A tryptophan on a short helix of bacterial hemolysin marked the site addressed here, with a proline, a phenylalanine and several arginines for company. The binder was a 76-residue minibinder made of two helices joined by a loop. All structures and changes in binding described here were predicted by computation, and none was measured.

Target sequence: MIRRLKVPLAVGLMALCMFAHEALAQTQPAPQLANPASVRCIEKGGTLRIERRPDGGQYGVCVFVDNYQCEEWALFRGECPAGGLRVTGYITPAARYCAITGGRYTVVAKSGTADEQGSCALPGGKACDADAYYSGTCRR

Starting binder sequence: DILRFIRRVIRILRRAIRIVDREIDRGIDYMRRNPYGANPTPKQQRVAQRLVRLIELLNQLKEQLKAAKALEKAAQ

Here is the predicted structure of the unmutated complex.
């Protein structure tokens, strides 16, 4: 047998809280789905930064301690490790883009210069010229 | 006979994983060309929701494949 409460007062308070909670929920704007890749970045301890490709497209970079990085969808999919990749050895934007999107970058010509050329082996097995991949003319 | 059945299951799982993986590729490519902002379109939201479900399915299929391969080894 359930313990007897002062039912009128307790019931009124519970009903009032339920009504107030529902009324506040009704006045709030409809929730929008957050970008799940950006949510994963924050959950993994990163900070999101937006960058731009040469074709004008934008992409998110999840930045961790010591400037370790992942592109946000590569992190989301598990093709870039939680905690990010060290990027100091990727001296061109195309080299870094290859790495943080889960590709394997290999230098082809002009190593260590601003005009360095390389190949990006993508996670699906296709290889792209790294500049073509970065510019969006070669894809996975 | 049991080994033949296990190997058929493994082949089915590998094919399913390839199909799901390709669908994830298509969804991520869309999101990279259509950045998810503060005010996502209904299509962006549908693609993002589908990607969450596809990643969950991929993980489940990979676990099933791991288990099937362990059964194959035990049956040899």

In the starting model, the binder's first helix laid Ile28 and Met31 against that tryptophan, Trp73, while its aspartates paired with target Arg77, Arg139 and Arg140. The binder's loop ran beside target Leu33 to Asn35, and its second helix covered target Pro36, Trp73 and Phe76. Each trial was built on the best design so far, called the reference, and compared with it. All substitutions were in the binder.

Trial 1 checked Ala48Phe in silico, and it looked like a downgrade. The alanine, in the second helix, had rested against target Pro36. With phenylalanine there, the binder could not be placed reliably, so there were no new contacts to read. A ring may simply have been too large for a gap that suited a methyl group. The starting design remained the reference.

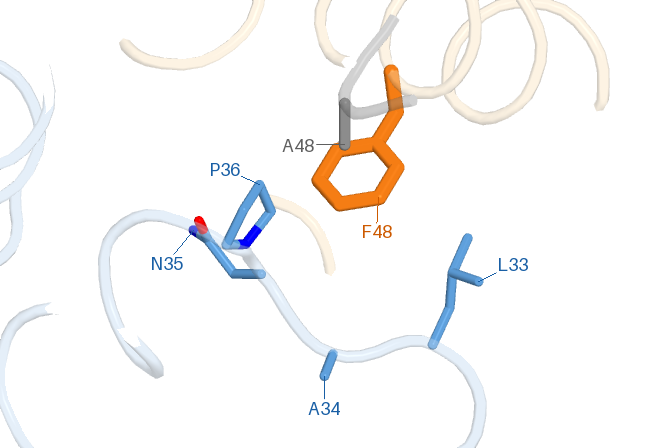
Ala48Phe beside target Leu33 to Pro36, with the old side chain in gray, the new one in orange and target residues in blue. Each close-up shows one of several predicted models, with close polar atoms joined by dashes; the description keeps to bonds found in a majority of the models.

Relative to the reference, Gly37Arg in trial 2 was predicted to bind far better. The loop glycine had made no lasting contact. Arginine formed a salt bridge with target Glu72, hydrogen-bonded to Ser38 and lay against Ile50. Next door, binder Tyr36 exchanged its contacts with target Leu33 for a backbone hydrogen bond to Asn35. Arginine combines a hydrocarbon stem with a charged tip that donates hydrogen bonds, and this mixed patch appeared to use both. The substitution was carried forward.

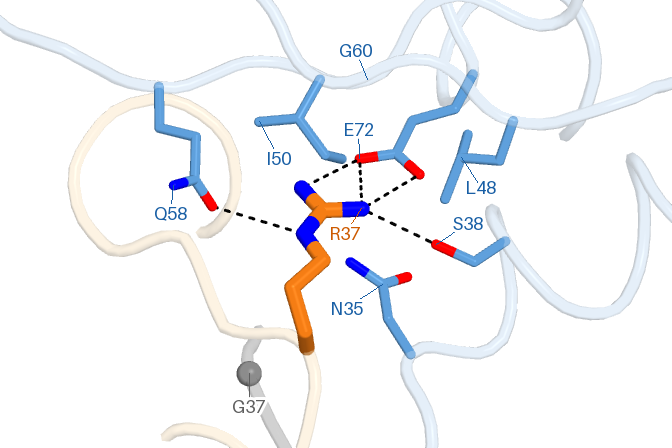
Gly37Arg among target residues including Ser38, Ile50 and Glu72.

For trial 3, the computed forecast was that Pro40Gln greatly weakened binding. The loop proline had only grazed target Leu33, and glutamine did little more, brushing Leu33 and Asn35. Yet the binder moved, losing the hydrogen bonds from its Tyr36 to target Asn35 and from its Arg37 to target Ser38. Proline restricts the backbone, so its likely contribution was to hold the loop in shape for its neighbours. Pro40 stayed.

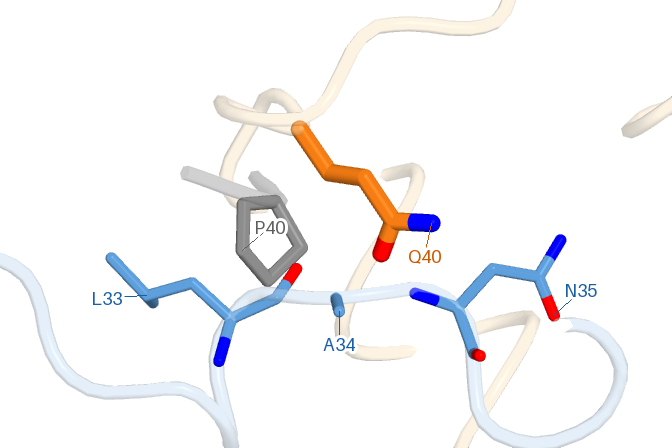
Pro40Gln next to target Leu33, Ala34 and Asn35.

Once Arg32Lys was introduced in trial 4, the modelled interaction persisted at about the same strength. Lysine kept this first-helix position against target Trp73 but lost the salt bridge to Glu71. It also no longer sat close to the like charge of target Arg140, and binder Arg33 parted from target Arg139. Lost attraction and relieved repulsion may have cancelled. The reference was unchanged.

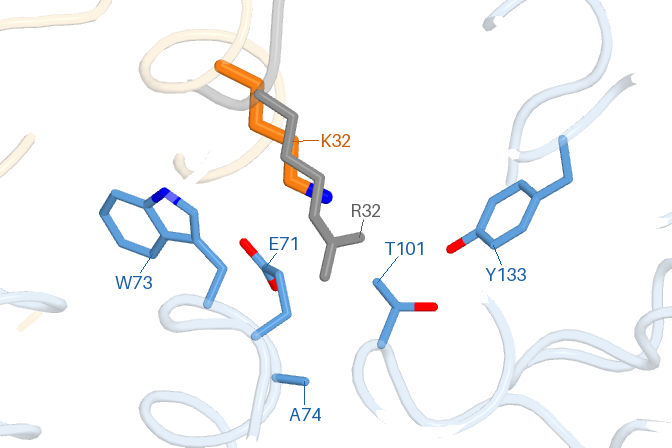
Arg32Lys with target residues including Glu71, Trp73 and Thr101.

If tested, Ala48Arg, the substitution in trial 5, was expected to come out far behind the reference. Where alanine had fitted against target Pro36, arginine left the complex without a trustworthy arrangement. Since an aromatic ring and a flexible charged chain both fared poorly here, lack of room was the simplest inference. Alanine was retained.

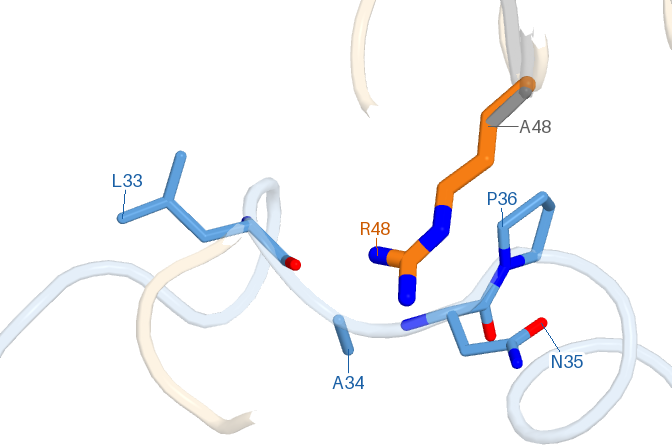
Ala48Arg, laid onto the earlier design's pose, beside target Leu33 to Pro36.

Checked in silico in trial 6, Ile28Leu looked like a wash. Isoleucine had touched both Trp73 and Arg77 of the target, whereas leucine touched only Trp73. Nearby salt bridges were reshuffled: binder Asp25 left target Arg77 and Arg140 for Arg139, and binder Asp21 picked up Arg140. A similarly sized hydrophobic side chain apparently served the tryptophan equally well, and the substitution was not adopted.

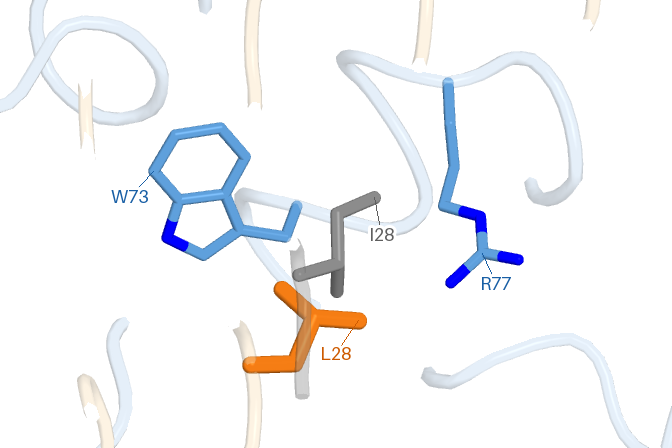
Ile28Leu beside target Trp73 and Arg77.

Trial 7 combined Ile28Phe with Gln45His and, relative to the reference, was predicted to bind worse. Phenylalanine still met target Trp73 and Arg77, but binder Met31 lost Trp73, and binder Ile24 and Asp25 lost Arg77. In the second helix, histidine gave up glutamine's glancing contact with target Leu33. The larger ring might have displaced its neighbours, although the two substitutions could not be judged separately. Neither was kept.

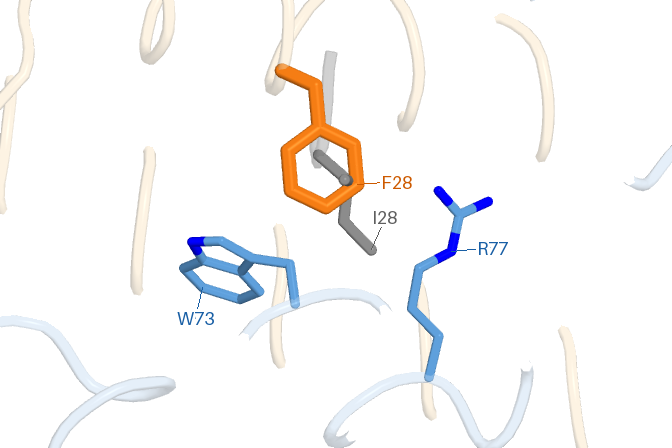
Ile28Phe beside target Trp73 and Arg77.

The prediction for trial 8 was that Asp25Trp with Gln45Leu weakened binding. The aspartate had formed salt bridges with target Arg77 and Arg140. Tryptophan instead spread across those residues, Glu79 and Pro123, while leucine settled against target Leu33. The binder shifted, and its Leu51 lost target Phe76. Added packing perhaps failed to repay the lost charge pairing, but the cost belonged to the pair, and both were dropped.

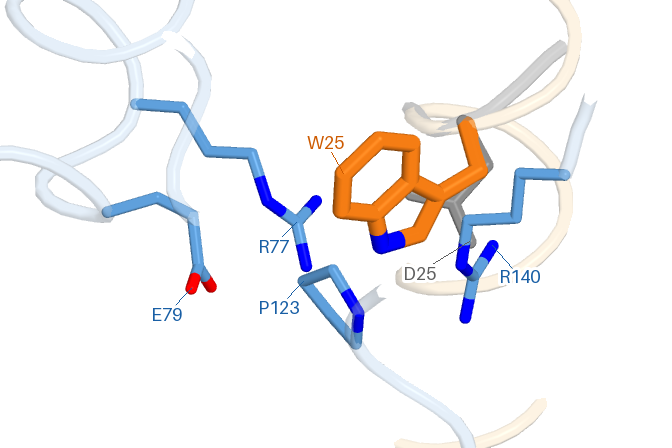
Asp25Trp with target Arg77, Glu79, Pro123 and Arg140.

Once Arg37Lys and Val52Leu were introduced in trial 9, the computed interaction weakened sharply. Lysine still lay against target Ile50 but made neither the hydrogen bond to Ser38 nor the salt bridge to Glu72. Leucine, in the second helix, kept valine's contacts with target Pro36 and Phe76, and the binder as a whole moved. Positive charge alone seemed unable to replace arginine's broad tip, though leucine's extra bulk could also have contributed. The reference stood.

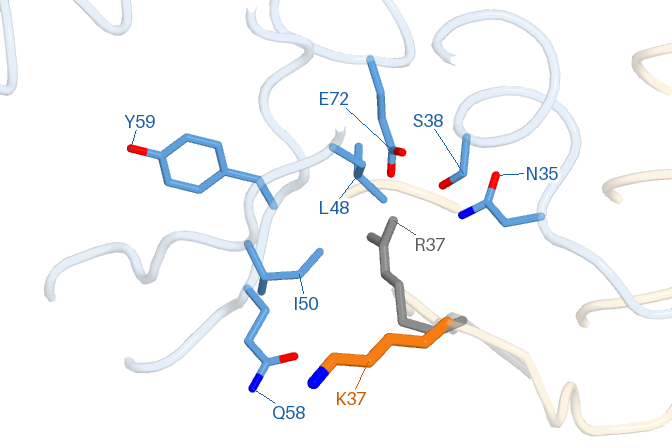
Arg37Lys among target residues including Ser38, Ile50 and Glu72.

Put to a test, Ile28Glu from trial 10 was expected to finish ahead of the reference. Glutamate preserved the contact with target Trp73 and turned simple packing against Arg77 into a salt bridge, despite approaching the like charge of target Glu71. Binder Asp21 and Asp25 released Arg77 and paired with target Arg140 and Arg139, respectively, while binder Asp29 gained target Arg53. Glutamate's methylene groups plausibly satisfied the tryptophan while its carboxylate suited the arginine-rich surroundings. This variant became the reference.

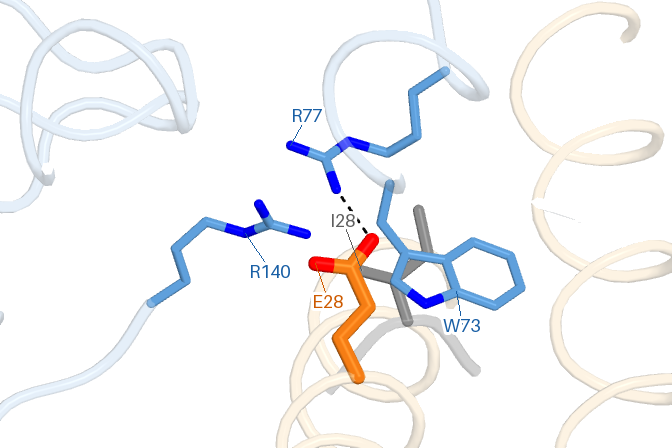
Ile28Glu with target Trp73, Arg77 and Arg140.

Trial 11 checked Glu28Leu together with Val52Tyr in silico, and the pair looked like a large downgrade. No dependable model of the complex emerged. Leucine could not supply glutamate's salt bridge to target Arg77, and tyrosine put a large ring where valine had fitted against target Pro36 and Phe76. Because leucine had been tolerated at position 28 earlier, crowding at 52 was a reasonable suspicion, though it was not isolated. Both substitutions were discarded.

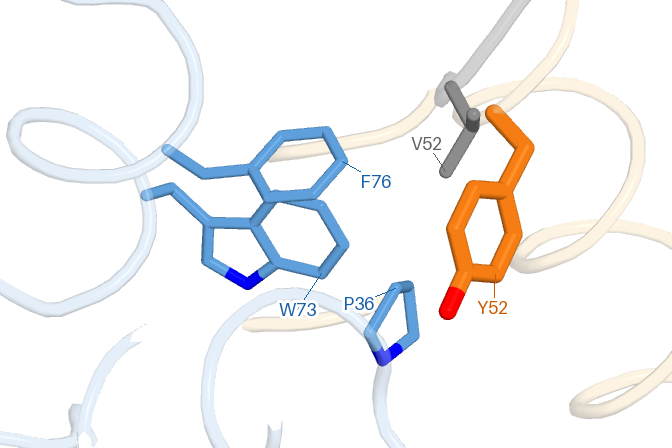
Val52Tyr with target Pro36, Trp73 and Phe76.

Compared with the reference, Ile55Glu in trial 12 was predicted to bind far worse. This second-helix isoleucine had nestled against target Trp73, Phe76 and Arg77, and the variant had no convincing placement. The same exchange had helped at position 28, but here it probably forced a charge against aromatic rings, at a cost in lost hydration that the nearby arginine could not offset. Ile55 remained.

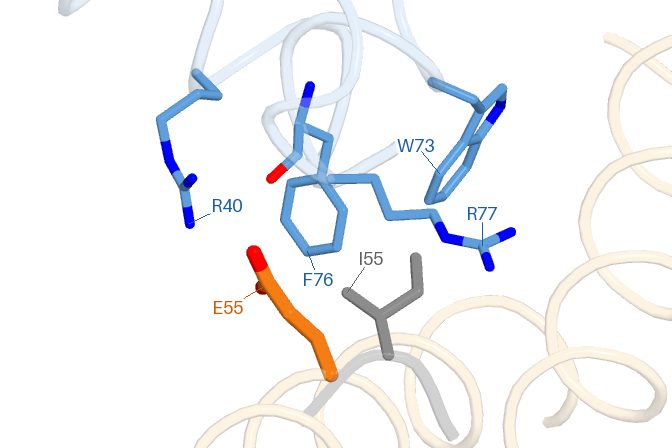
Ile55Glu with target Arg40, Trp73, Phe76 and Arg77.

In trial 13, the forecast was that Tyr36Met with Val52Arg weakened binding severely. Methionine lay along target Ala34 and Asn35 without tyrosine's backbone hydrogen bond to Asn35. The binder shifted, and its Arg37 also lost a backbone hydrogen bond to that residue. The new arginine still touched target Pro36 and Phe76, but brought charge to a nonpolar patch. Either disturbance could have accounted for the result, and neither substitution was kept.

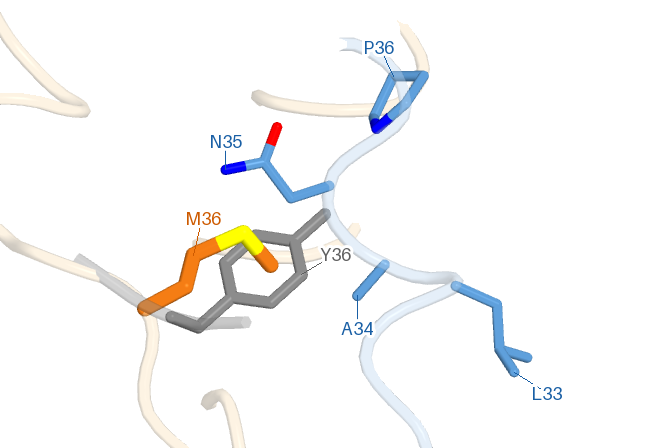
Tyr36Met alongside target Leu33 to Pro36.

Once Arg32Tyr and Arg33His were introduced in trial 14, the modelled interaction strengthened. In the reference, both binder arginines now sat near the like charge of target Arg53, and the substitutions removed that repulsion. Tyrosine kept the packing against target Arg53, Gln58 and Tyr59 and the hydrogen bonds to the Gln58 backbone and Tyr97. It also added packing against target Gly57 and Glu71, with a hydrogen bond replacing the Glu71 salt bridge. Histidine likewise traded a salt bridge with target Asp55 for a hydrogen bond, and touched Gly57. The pair seemed to keep its polar partners while shedding unhelpful charge, and both were carried forward.

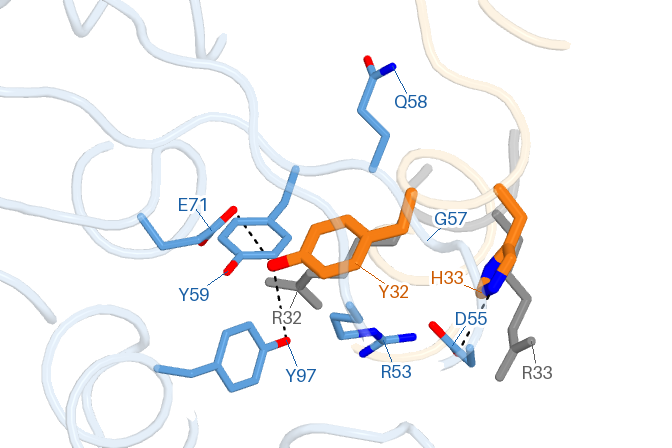
Arg32Tyr and Arg33His among target residues including Arg53, Asp55, Gln58, Glu71 and Tyr97.

If tested, Glu28Phe with Tyr36Trp, from trial 15, was expected to fall far behind the reference. Glutamate had paired with target Arg77 and Arg140, and tyrosine had fitted along target Ala34 and Asn35. The variant's position was too uncertain for contacts to explain the result. Lost charge in the helix and added bulk in the loop were both possible causes, and the reference held.

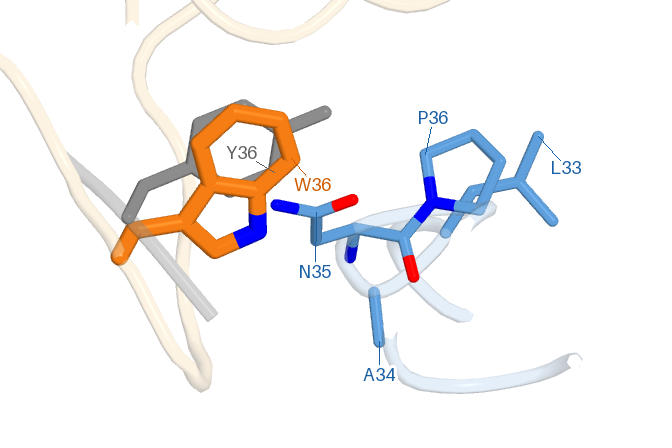
Tyr36Trp alongside target Leu33 to Pro36.

Checked in silico in trial 16, Glu28Asp looked like a major downgrade. Aspartate kept the salt bridges to target Arg77 and Arg140 but, one methylene shorter, no longer touched Trp73. The binder moved, breaking the pairings of its Asp21 with target Arg140 and its Asp25 with target Arg139. Reach therefore appeared to matter here as well as charge, and glutamate was retained.

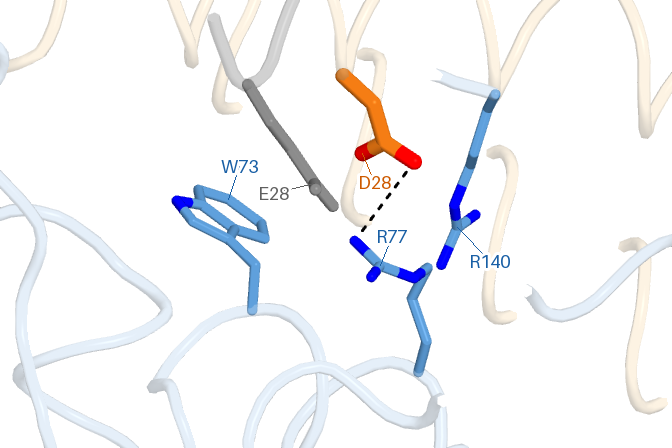
Glu28Asp with target Trp73, Arg77 and Arg140.

The best design of the series was that of trial 14, carrying Ile28Glu, Arg32Tyr, Arg33His and Gly37Arg. It was predicted to bind far better than the start, and its interface was modelled with confidence.

Final binder sequence: DILRFIRRVIRILRRAIRIVDREIDRGEDYMYHNPYRANPTPKQQRVAQRLVRLIELLNQLKEQLKAAKALEKAAQ

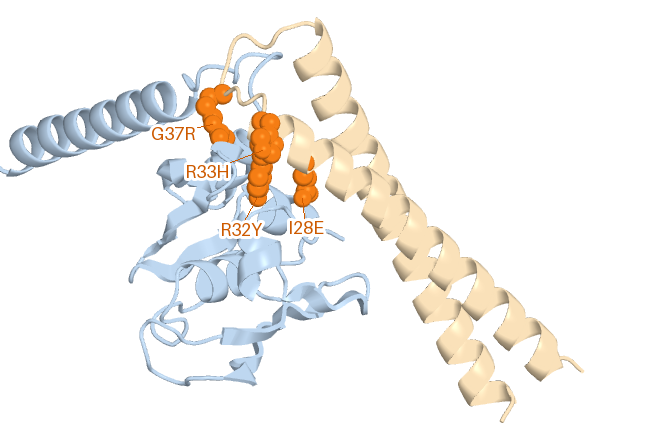
The whole final complex, with the target in pale blue, the binder in pale orange and the side chains that differ from the start as orange spheres.

Along the binder's first helix, the predictions favored acidic residues at 21, 25, 28 and 29, facing the target's arginines. Glutamate did best at 28, where it could also reach target Trp73. Tyrosine at 32 and histidine at 33, judged as a pair, were preferred to arginines beside target Arg53. In the loop, the favored residues were arginine at 37 for target Ser38, Ile50 and Glu72, and proline at 40, probably for shape. Binder Tyr36 lay along target Asn35, though its replacements were never tried alone.

On the second helix, the predictions favored a close nonpolar fit over target Pro36, Trp73 and Phe76, supplied by binder Ala48, Leu51, Val52 and Ile55. They argued against bulk at 48, a negative charge at 55 and a shortened acid at 28. Less directly, through paired substitutions, they also discouraged lysine at 37, aromatic rings at 25 or 28, and side chains larger than valine at 52.